Sequence swaps in a minibinder against TonB

The target was Protein TonB from Enterobacterales: MVKSLLFWAVLLITACSNQTNNQNSAIPKQLIVTAPAYPAYAAANRITGYVKFDYDVGADGKVSEMRIIDSKPRFLFEDAVVKAVSQWRFENNKPYHGLHKSVFFRINYDPGMNKITKVLR

The starting binder was: MTKEELLEALLEDNPIVRKMHETGEYKKDNPDVIEQFGGEGIPISIEEIVEIMLEGQKKYGDKDIYRVKLN

Predicted structure:
């Protein structure tokens, strides 16, 4: 009786249906996340910024295309982001168009340093 | 974008860099920066930074949205 209930395992149907989130299972899981390196010339000059982009994942689990939609400052951080994204890996056989990511380049501060500077002209 | 436009964009979003540019003090002996990055990052002039931005513009174009093929 209890044994039959365990083997009946409505849970088997539910457990096998952990993919009931078809919308979520349509989005490929990222398997390798390579963080962009902070460019030495930017870090040495305390230049901070960001890169925002859309990207597509191919059936081979690699990013096939990026579309950089915003970056600040322009043209300083894109190479670092492109290089990192070229190393990302996703699940195979789940091609997907139009994923989005934002990468921020920031400098850690000592607690005793005043980090807020108003630029007054 | 011209050099002047790239410079203004850089300075607008980076108040520490703007202050260094306005005062002419490009040399840095900020111990926190050296300690944080191992002291290997040699500061370069803001003009050299703008040259790097110009090279990036050649690579990515001056459009608001630019595409990069990876495969």

All structures and binding outcomes here were predicted by computer, not measured.

1. The binder with Lys59 to Arg was predicted to match the parent sequence, meaning the best design so far. In the binder's second helix, arginine kept the salt bridge to target Asp79 but lost lysine's packing against it. Either positive side chain apparently served, and Lys59 stayed.

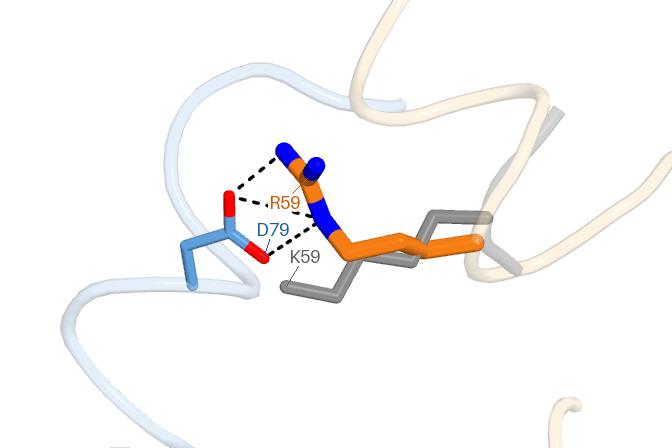
Lys59 to Arg beside target Asp79, with the old side chain gray, the new one orange and the target blue. Only one of the repeated predictions is pictured each time, with dashes for its possible hydrogen bonds; the text counts only contacts that most of the models share.

2. With Leu10 to Ile and Ile52 to Val, the modelled binder performed like the parent sequence. Ile10, in the first helix, kept target Ile47 but lost Pro73, while Val52, in the second, still met target Tyr41. Binder Met53 picked up the Pro73 contact, perhaps compensating. Neither swap was kept.

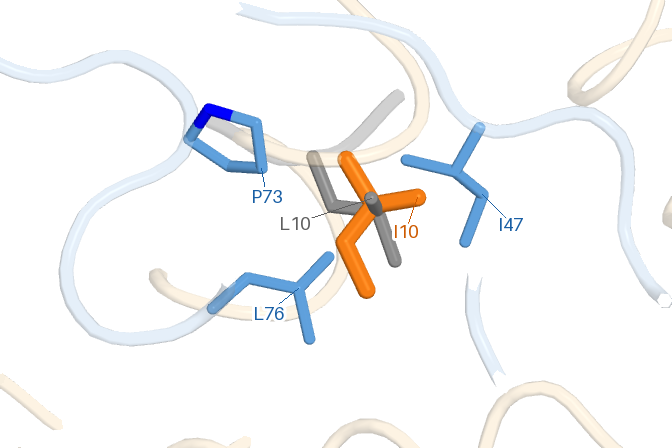
Leu10 to Ile with target Ile47, Pro73 and Leu76.

3. His21 to Leu with Asp32 to Glu was evaluated for binding, and the prediction was favorable. First-helix position 21 had no steady target contact before or after, while the longer Glu32 reached from a loop to target Asn114. Binder Asn14 and Tyr26 gained hydrogen bonds to target Thr48 and Asn45, respectively. Neither swap could be credited alone, and both were carried forward.

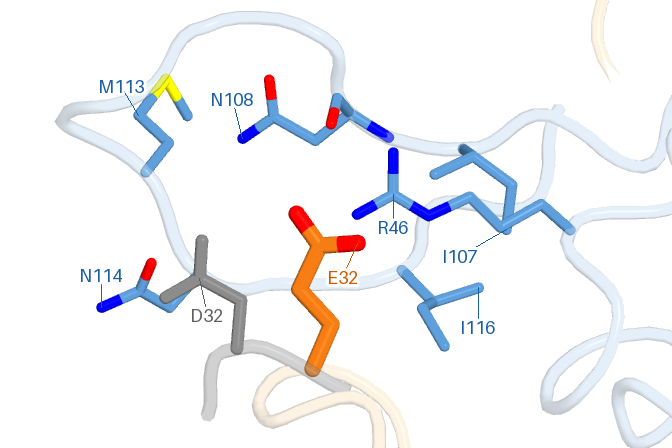
Asp32 to Glu near target Arg46, Asn108 and Asn114, with the old binder laid onto the new pose.

4. In the Asp13 to Val and Glu35 to Leu variant, the binder's predicted hold was far weaker. First-helix Asp13 had rested against target Lys72, while first-strand Glu35 had no steady partner. The variant could not be placed reliably and was dropped. Losing an acid beside a lysine may have hurt, but that swap was not isolated.

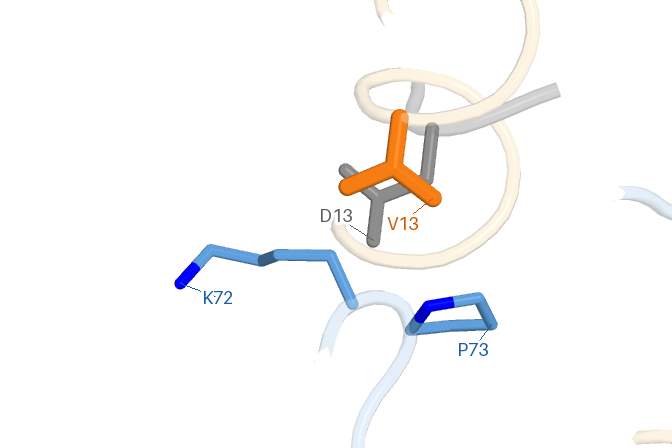
Asp13 to Val with target Lys72 and Pro73.

5. With Leu6 to Ala and Ile52 to Phe, the computed affinity fell. The short alanine lost the first helix's Leu6 contact with target Phe75, although binder Met1 moved against that ring. Phe52 still met target Tyr41. Lost hydrophobic contact, added bulk or both could have been responsible, and neither swap was kept.

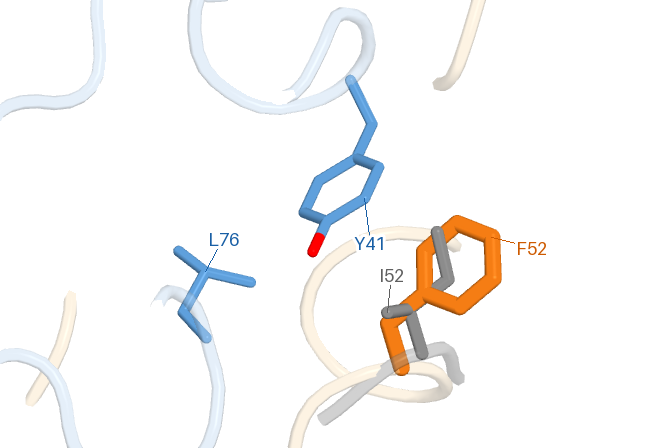
Ile52 to Phe with target Tyr41 and Leu76.

6. The Glu32 to Asp and Asp64 to Asn variant was expected to bind more strongly. Restoring Asp32 gave up the contact with target Asn114. In another loop, Asn64 grazed target Ile68 and Ile69 as aspartate had, and now Arg74 too, while binder Ile49 gained contact with target Asn45. These small changes did not clearly explain the gain. Both swaps entered the parent sequence.

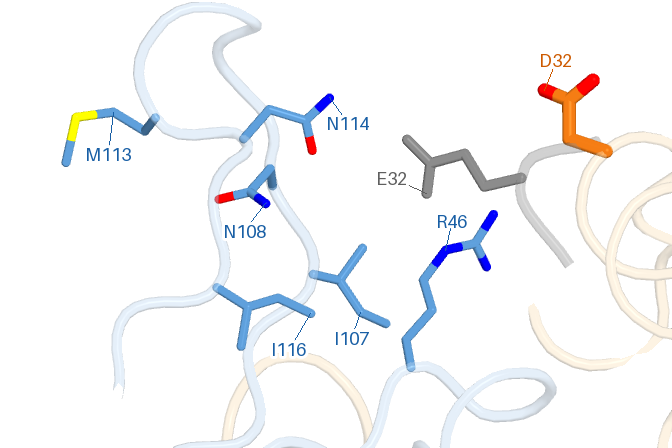
Glu32 to Asp near target Arg46, Asn108 and Asn114.

7. The binder with Pro43 to Val and Leu70 to Gly underperformed the parent sequence in the prediction. Loop position 43 had no steady partner either way. Leu70, in the terminal loop, had nestled against target Val63, Met66 and Val85 and made a backbone hydrogen bond with Ser64. Glycine lost all of this, making it the likelier cause, and the pair was discarded.

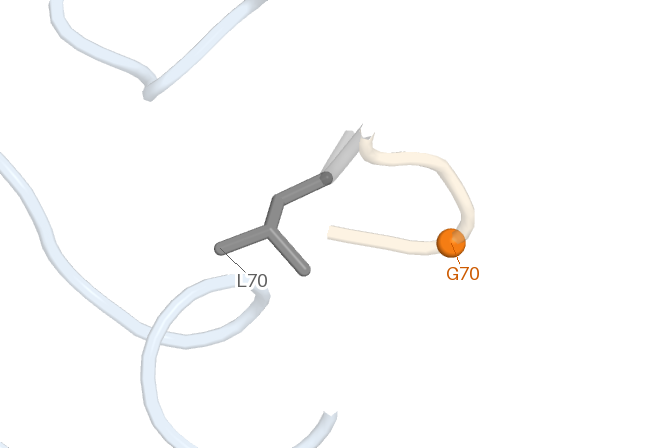
Leu70 to Gly, with the old binder laid onto the new pose and no target residue close enough to draw.

8. With Lys69 to Leu, the modelled binder fell short of the parent sequence. This second-strand position went from brushing target Ser64 to lying against target Glu65. A hydrophobic group may have suited that acidic neighbor less than a positive one did, and Lys69 stayed.

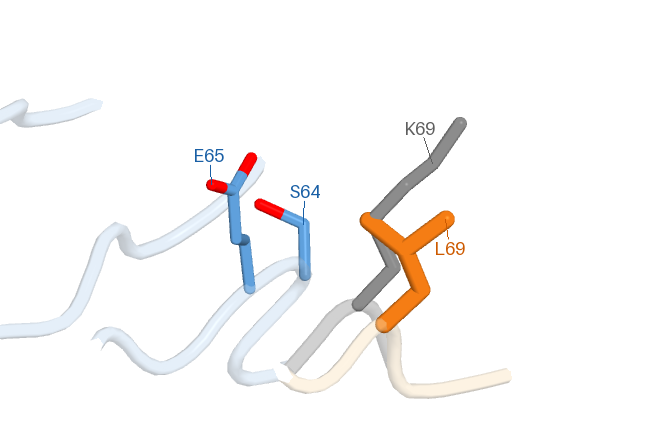
Lys69 to Leu with target Ser64 and Glu65.

9. Asp13 to Val with Pro43 to Met was evaluated, and the prediction was strongly unfavorable. Binder Asp13 had touched target Lys72 and Pro73, whereas Pro43 had no lasting contact. No dependable binding arrangement emerged, and both swaps were dropped. Two such results sharing Val13 cast suspicion on it, without excluding the accompanying swaps.

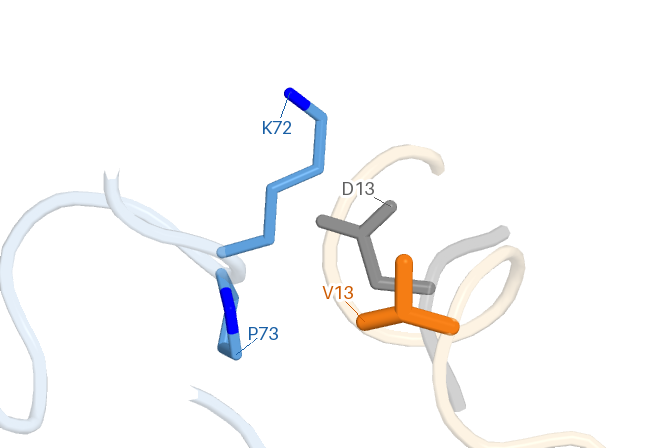
Asp13 to Val beside target Lys72 and Pro73.

10. In the Asn30 to Pro variant, the binder's computed hold was weaker. This loop residue lost a glancing contact with target Arg46, and binder Val33 came away from target Ala44. Proline restricts the backbone and may have bent the loop unhelpfully. Asn30 was retained.

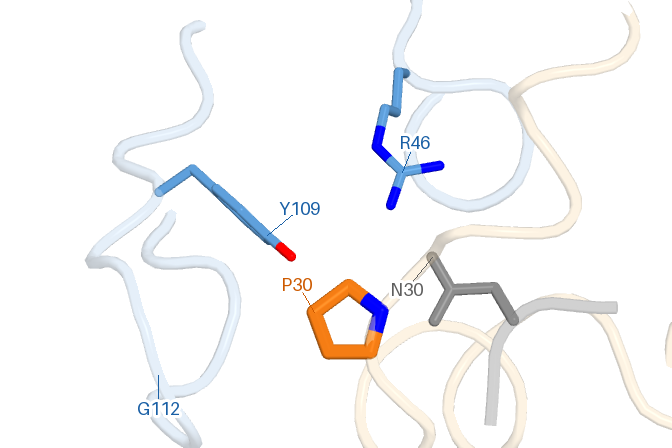
Asn30 to Pro near target Arg46, Tyr109 and Gly112, with the old binder laid onto the new pose.

11. With Ile52 to Tyr, the predicted affinity fell. Isoleucine had touched both target Tyr41 and Leu76, whereas tyrosine kept only Tyr41. Together with the valine and phenylalanine variants, this suggested that a compact, branched side chain fitted better than an aromatic ring. Ile52 stayed.

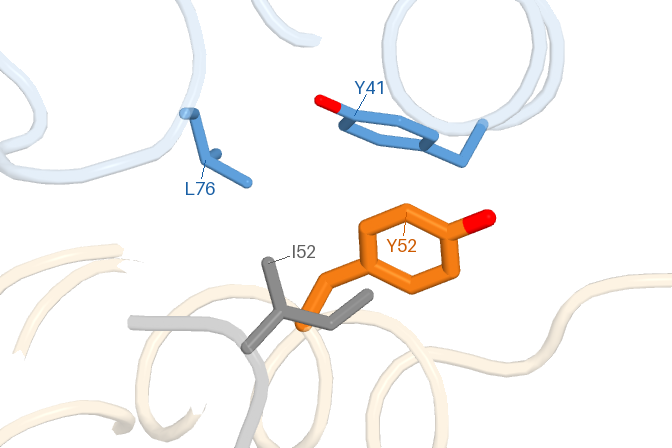
Ile52 to Tyr with target Tyr41 and Leu76.

12. The Pro15 to Lys variant was predicted to bind far more strongly. Neither residue made steady contact with the target, but the binder shifted its pose. Binder Val17 left target Ile47 for Thr48, Gly49 and Tyr50, and binder Asn14 and Met20 lost contact with target Ile47 and Arg46, respectively. The benefit was probably indirect, with removal of a rigid proline letting the first helix settle differently. Lys15 was carried forward.

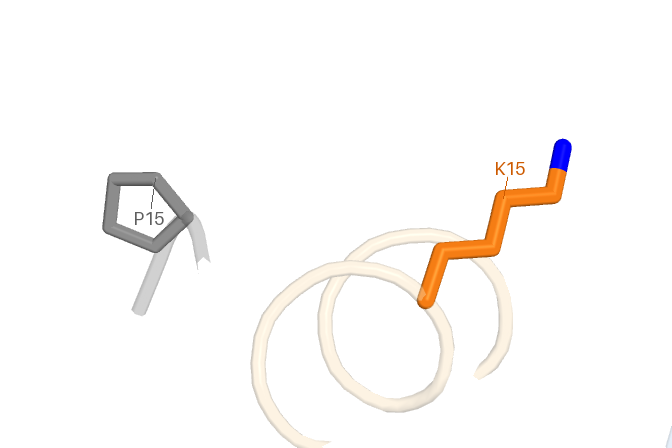
Pro15 to Lys, with the old binder laid onto the new pose and no target residue near enough to show.

13. The binder with Val33 to Leu and Asn71 to Trp was predicted to underperform the parent sequence by a wide margin. First-strand position 33 traded target Phe104 for Ala43, Ala44 and Ile116, while terminal position 71 only skimmed the target either way. The pose shifted and binder Val17 returned to target Ile47, suggesting that the previous rearrangement was partly undone. Neither swap was kept.

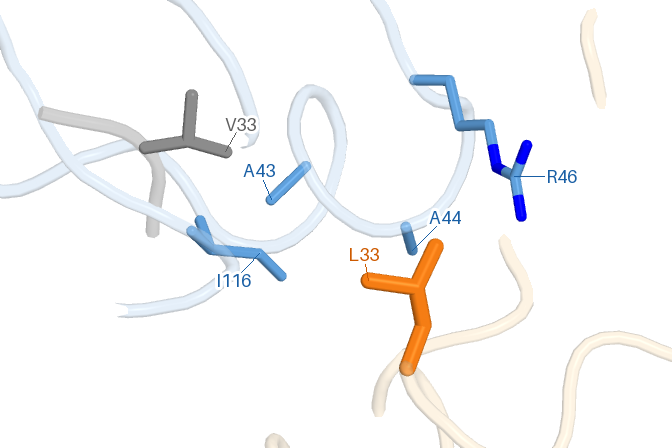
Val33 to Leu near target Ala43, Ala44 and Ile116, with the old binder laid onto the new pose.

14. With Leu21 to Met and Leu70 to Met, the modelled binder performed like the parent sequence. Binder Leu21 by now lay against target Thr48, Phe104 and Arg106, and methionine preserved those contacts. Met70 kept leucine's partners and spread onto target Glu65 and Val82. Similar hydrophobic side chains seemed interchangeable here, and both leucines stayed.

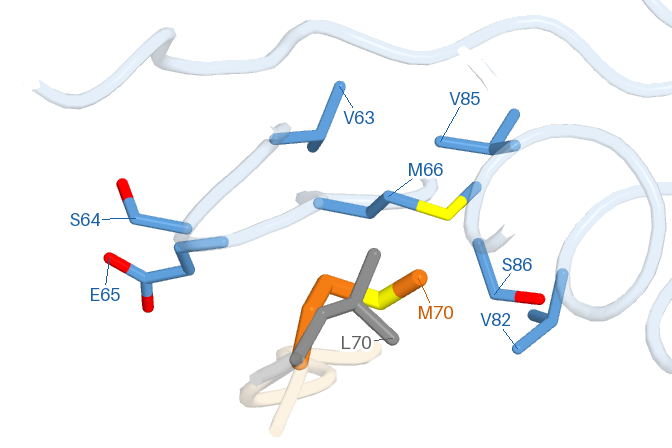
Leu70 to Met with target Val63, Met66, Val82 and Val85.

15. Gln36 to Val was evaluated, and the computed effect on binding was favorable. This first-strand residue kept its backbone hydrogen bonds with target Phe104 and Arg106 and its contacts with Pro36 and Phe105, and added target Tyr38. Binder Val33 lost target Phe104. Valine favors strand geometry and probably suited these largely nonpolar neighbors better than glutamine. It joined the parent sequence.

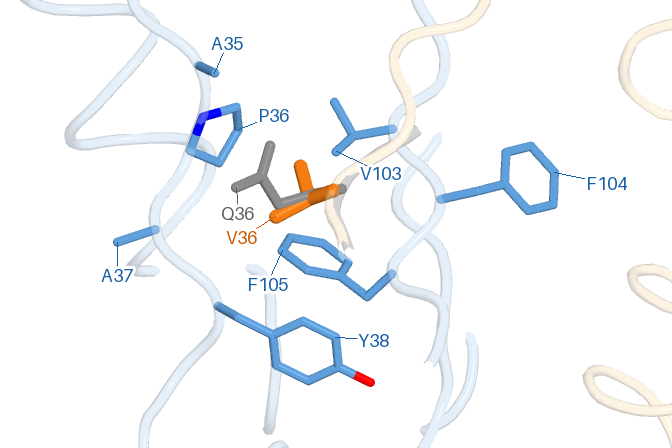
Gln36 to Val with target Pro36, Tyr38, Phe104 and Phe105.

16. In the Tyr60 to Asn and Val68 to Phe variant, the binder's predicted hold was essentially unchanged. In the second helix, Asn60 lost tyrosine's contacts with target Phe75 and Glu78 and its hydrogen bond to Asp79. In the second strand, Phe68 reached beyond target Val82 to Val63, Val85 and Ser86, and its backbone pairing moved from target Met66 to Ser64. Gains may have offset losses, and neither swap was adopted.

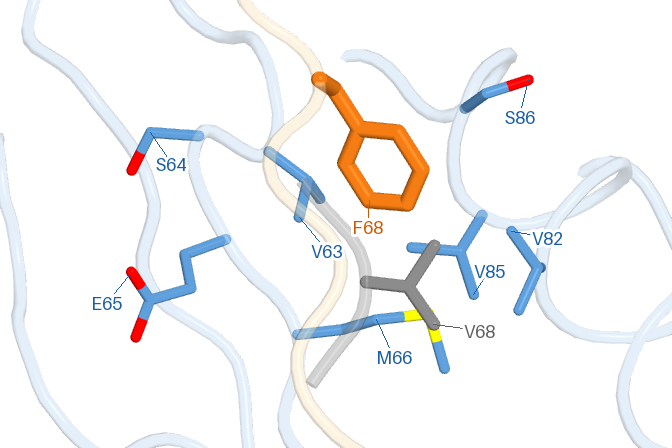
Val68 to Phe near target Val63, Met66, Val82 and Val85, with the old binder laid onto the new pose.

17. With Phe37 to His, the computed affinity stayed about where it was. The smaller, more polar ring in the first strand kept target Arg106 but lost Asn108, suggesting that the latter contact mattered little. Phe37 remained.

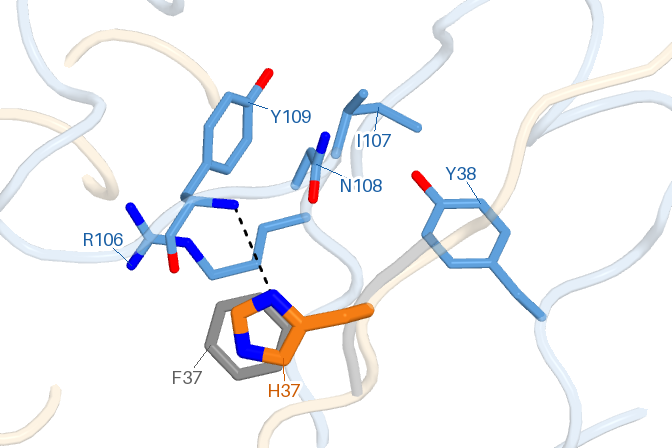
Phe37 to His with target Tyr38, Arg106 and Asn108.

18. The Glu22 to Arg and Leu70 to Trp variant was expected to bind about as strongly as the parent sequence. First-helix position 22 had no steady partner with either charge. Trp70 kept leucine's contacts and added target Glu65, so this site seemed to accept extra bulk without rewarding it. Neither swap was kept.

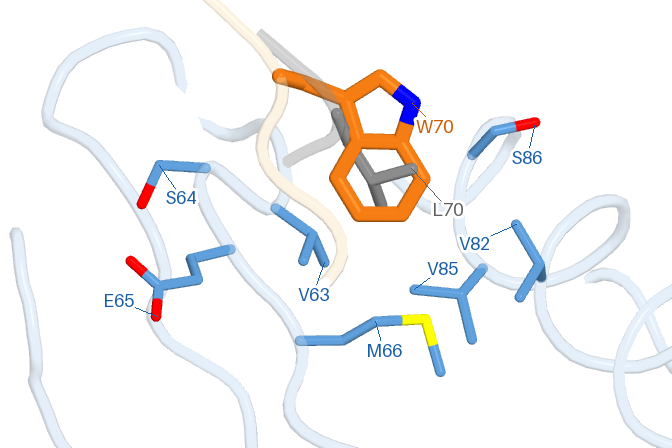
Leu70 to Trp with target Val63, Glu65, Met66 and Val85.

The best design carried Pro15 to Lys, His21 to Leu, Gln36 to Val and Asp64 to Asn, and was predicted to bind far better than the start, with a confidently modelled interface: MTKEELLEALLEDNKIVRKMLETGEYKKDNPDVIEVFGGEGIPISIEEIVEIMLEGQKKYGDKNIYRVKLN

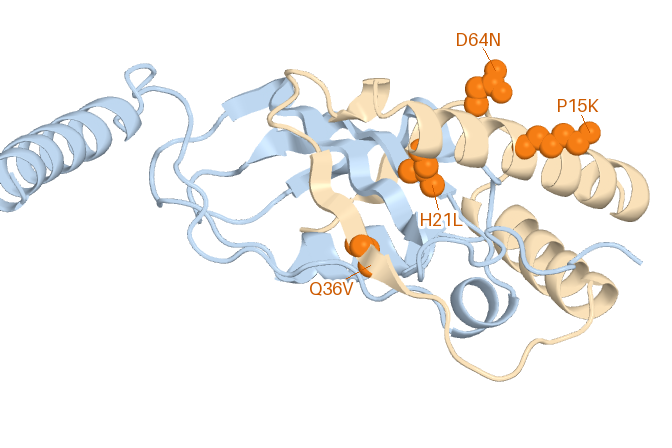
The final complex, with the target pale blue, the binder pale orange and side chains that differ from the start as orange spheres.

Overall, the predictions favored a binder that paired a strand with each of two TonB strands: binder residues 32 to 38 along target Ser102 to Asn108, and binder residues 66 to 70 along target Ser64 to Ile68. They favored valine at binder position 36, facing target Tyr38 and Phe105, and a sizeable hydrophobic residue at 70, where Leu, Met and Trp all appeared to serve.

The favored design also covered target Tyr41, Ile47, Phe75 and Leu76 with aliphatic side chains at binder positions 6, 10, 49, 52 and 53, and met target Tyr50 and Phe104 with hydrophobic residues at 17, 20 and 21. It had a positive charge at binder position 59 for target Asp79, and lysine rather than proline at 15, which gave the largest predicted gain without steadily touching the target.

The predictions argued against Tyr52, Pro30 and Leu69 in the binder. Val13, Gly70, Ala6, Phe52 and Leu33 also looked worth avoiding, although each was tested only alongside another swap.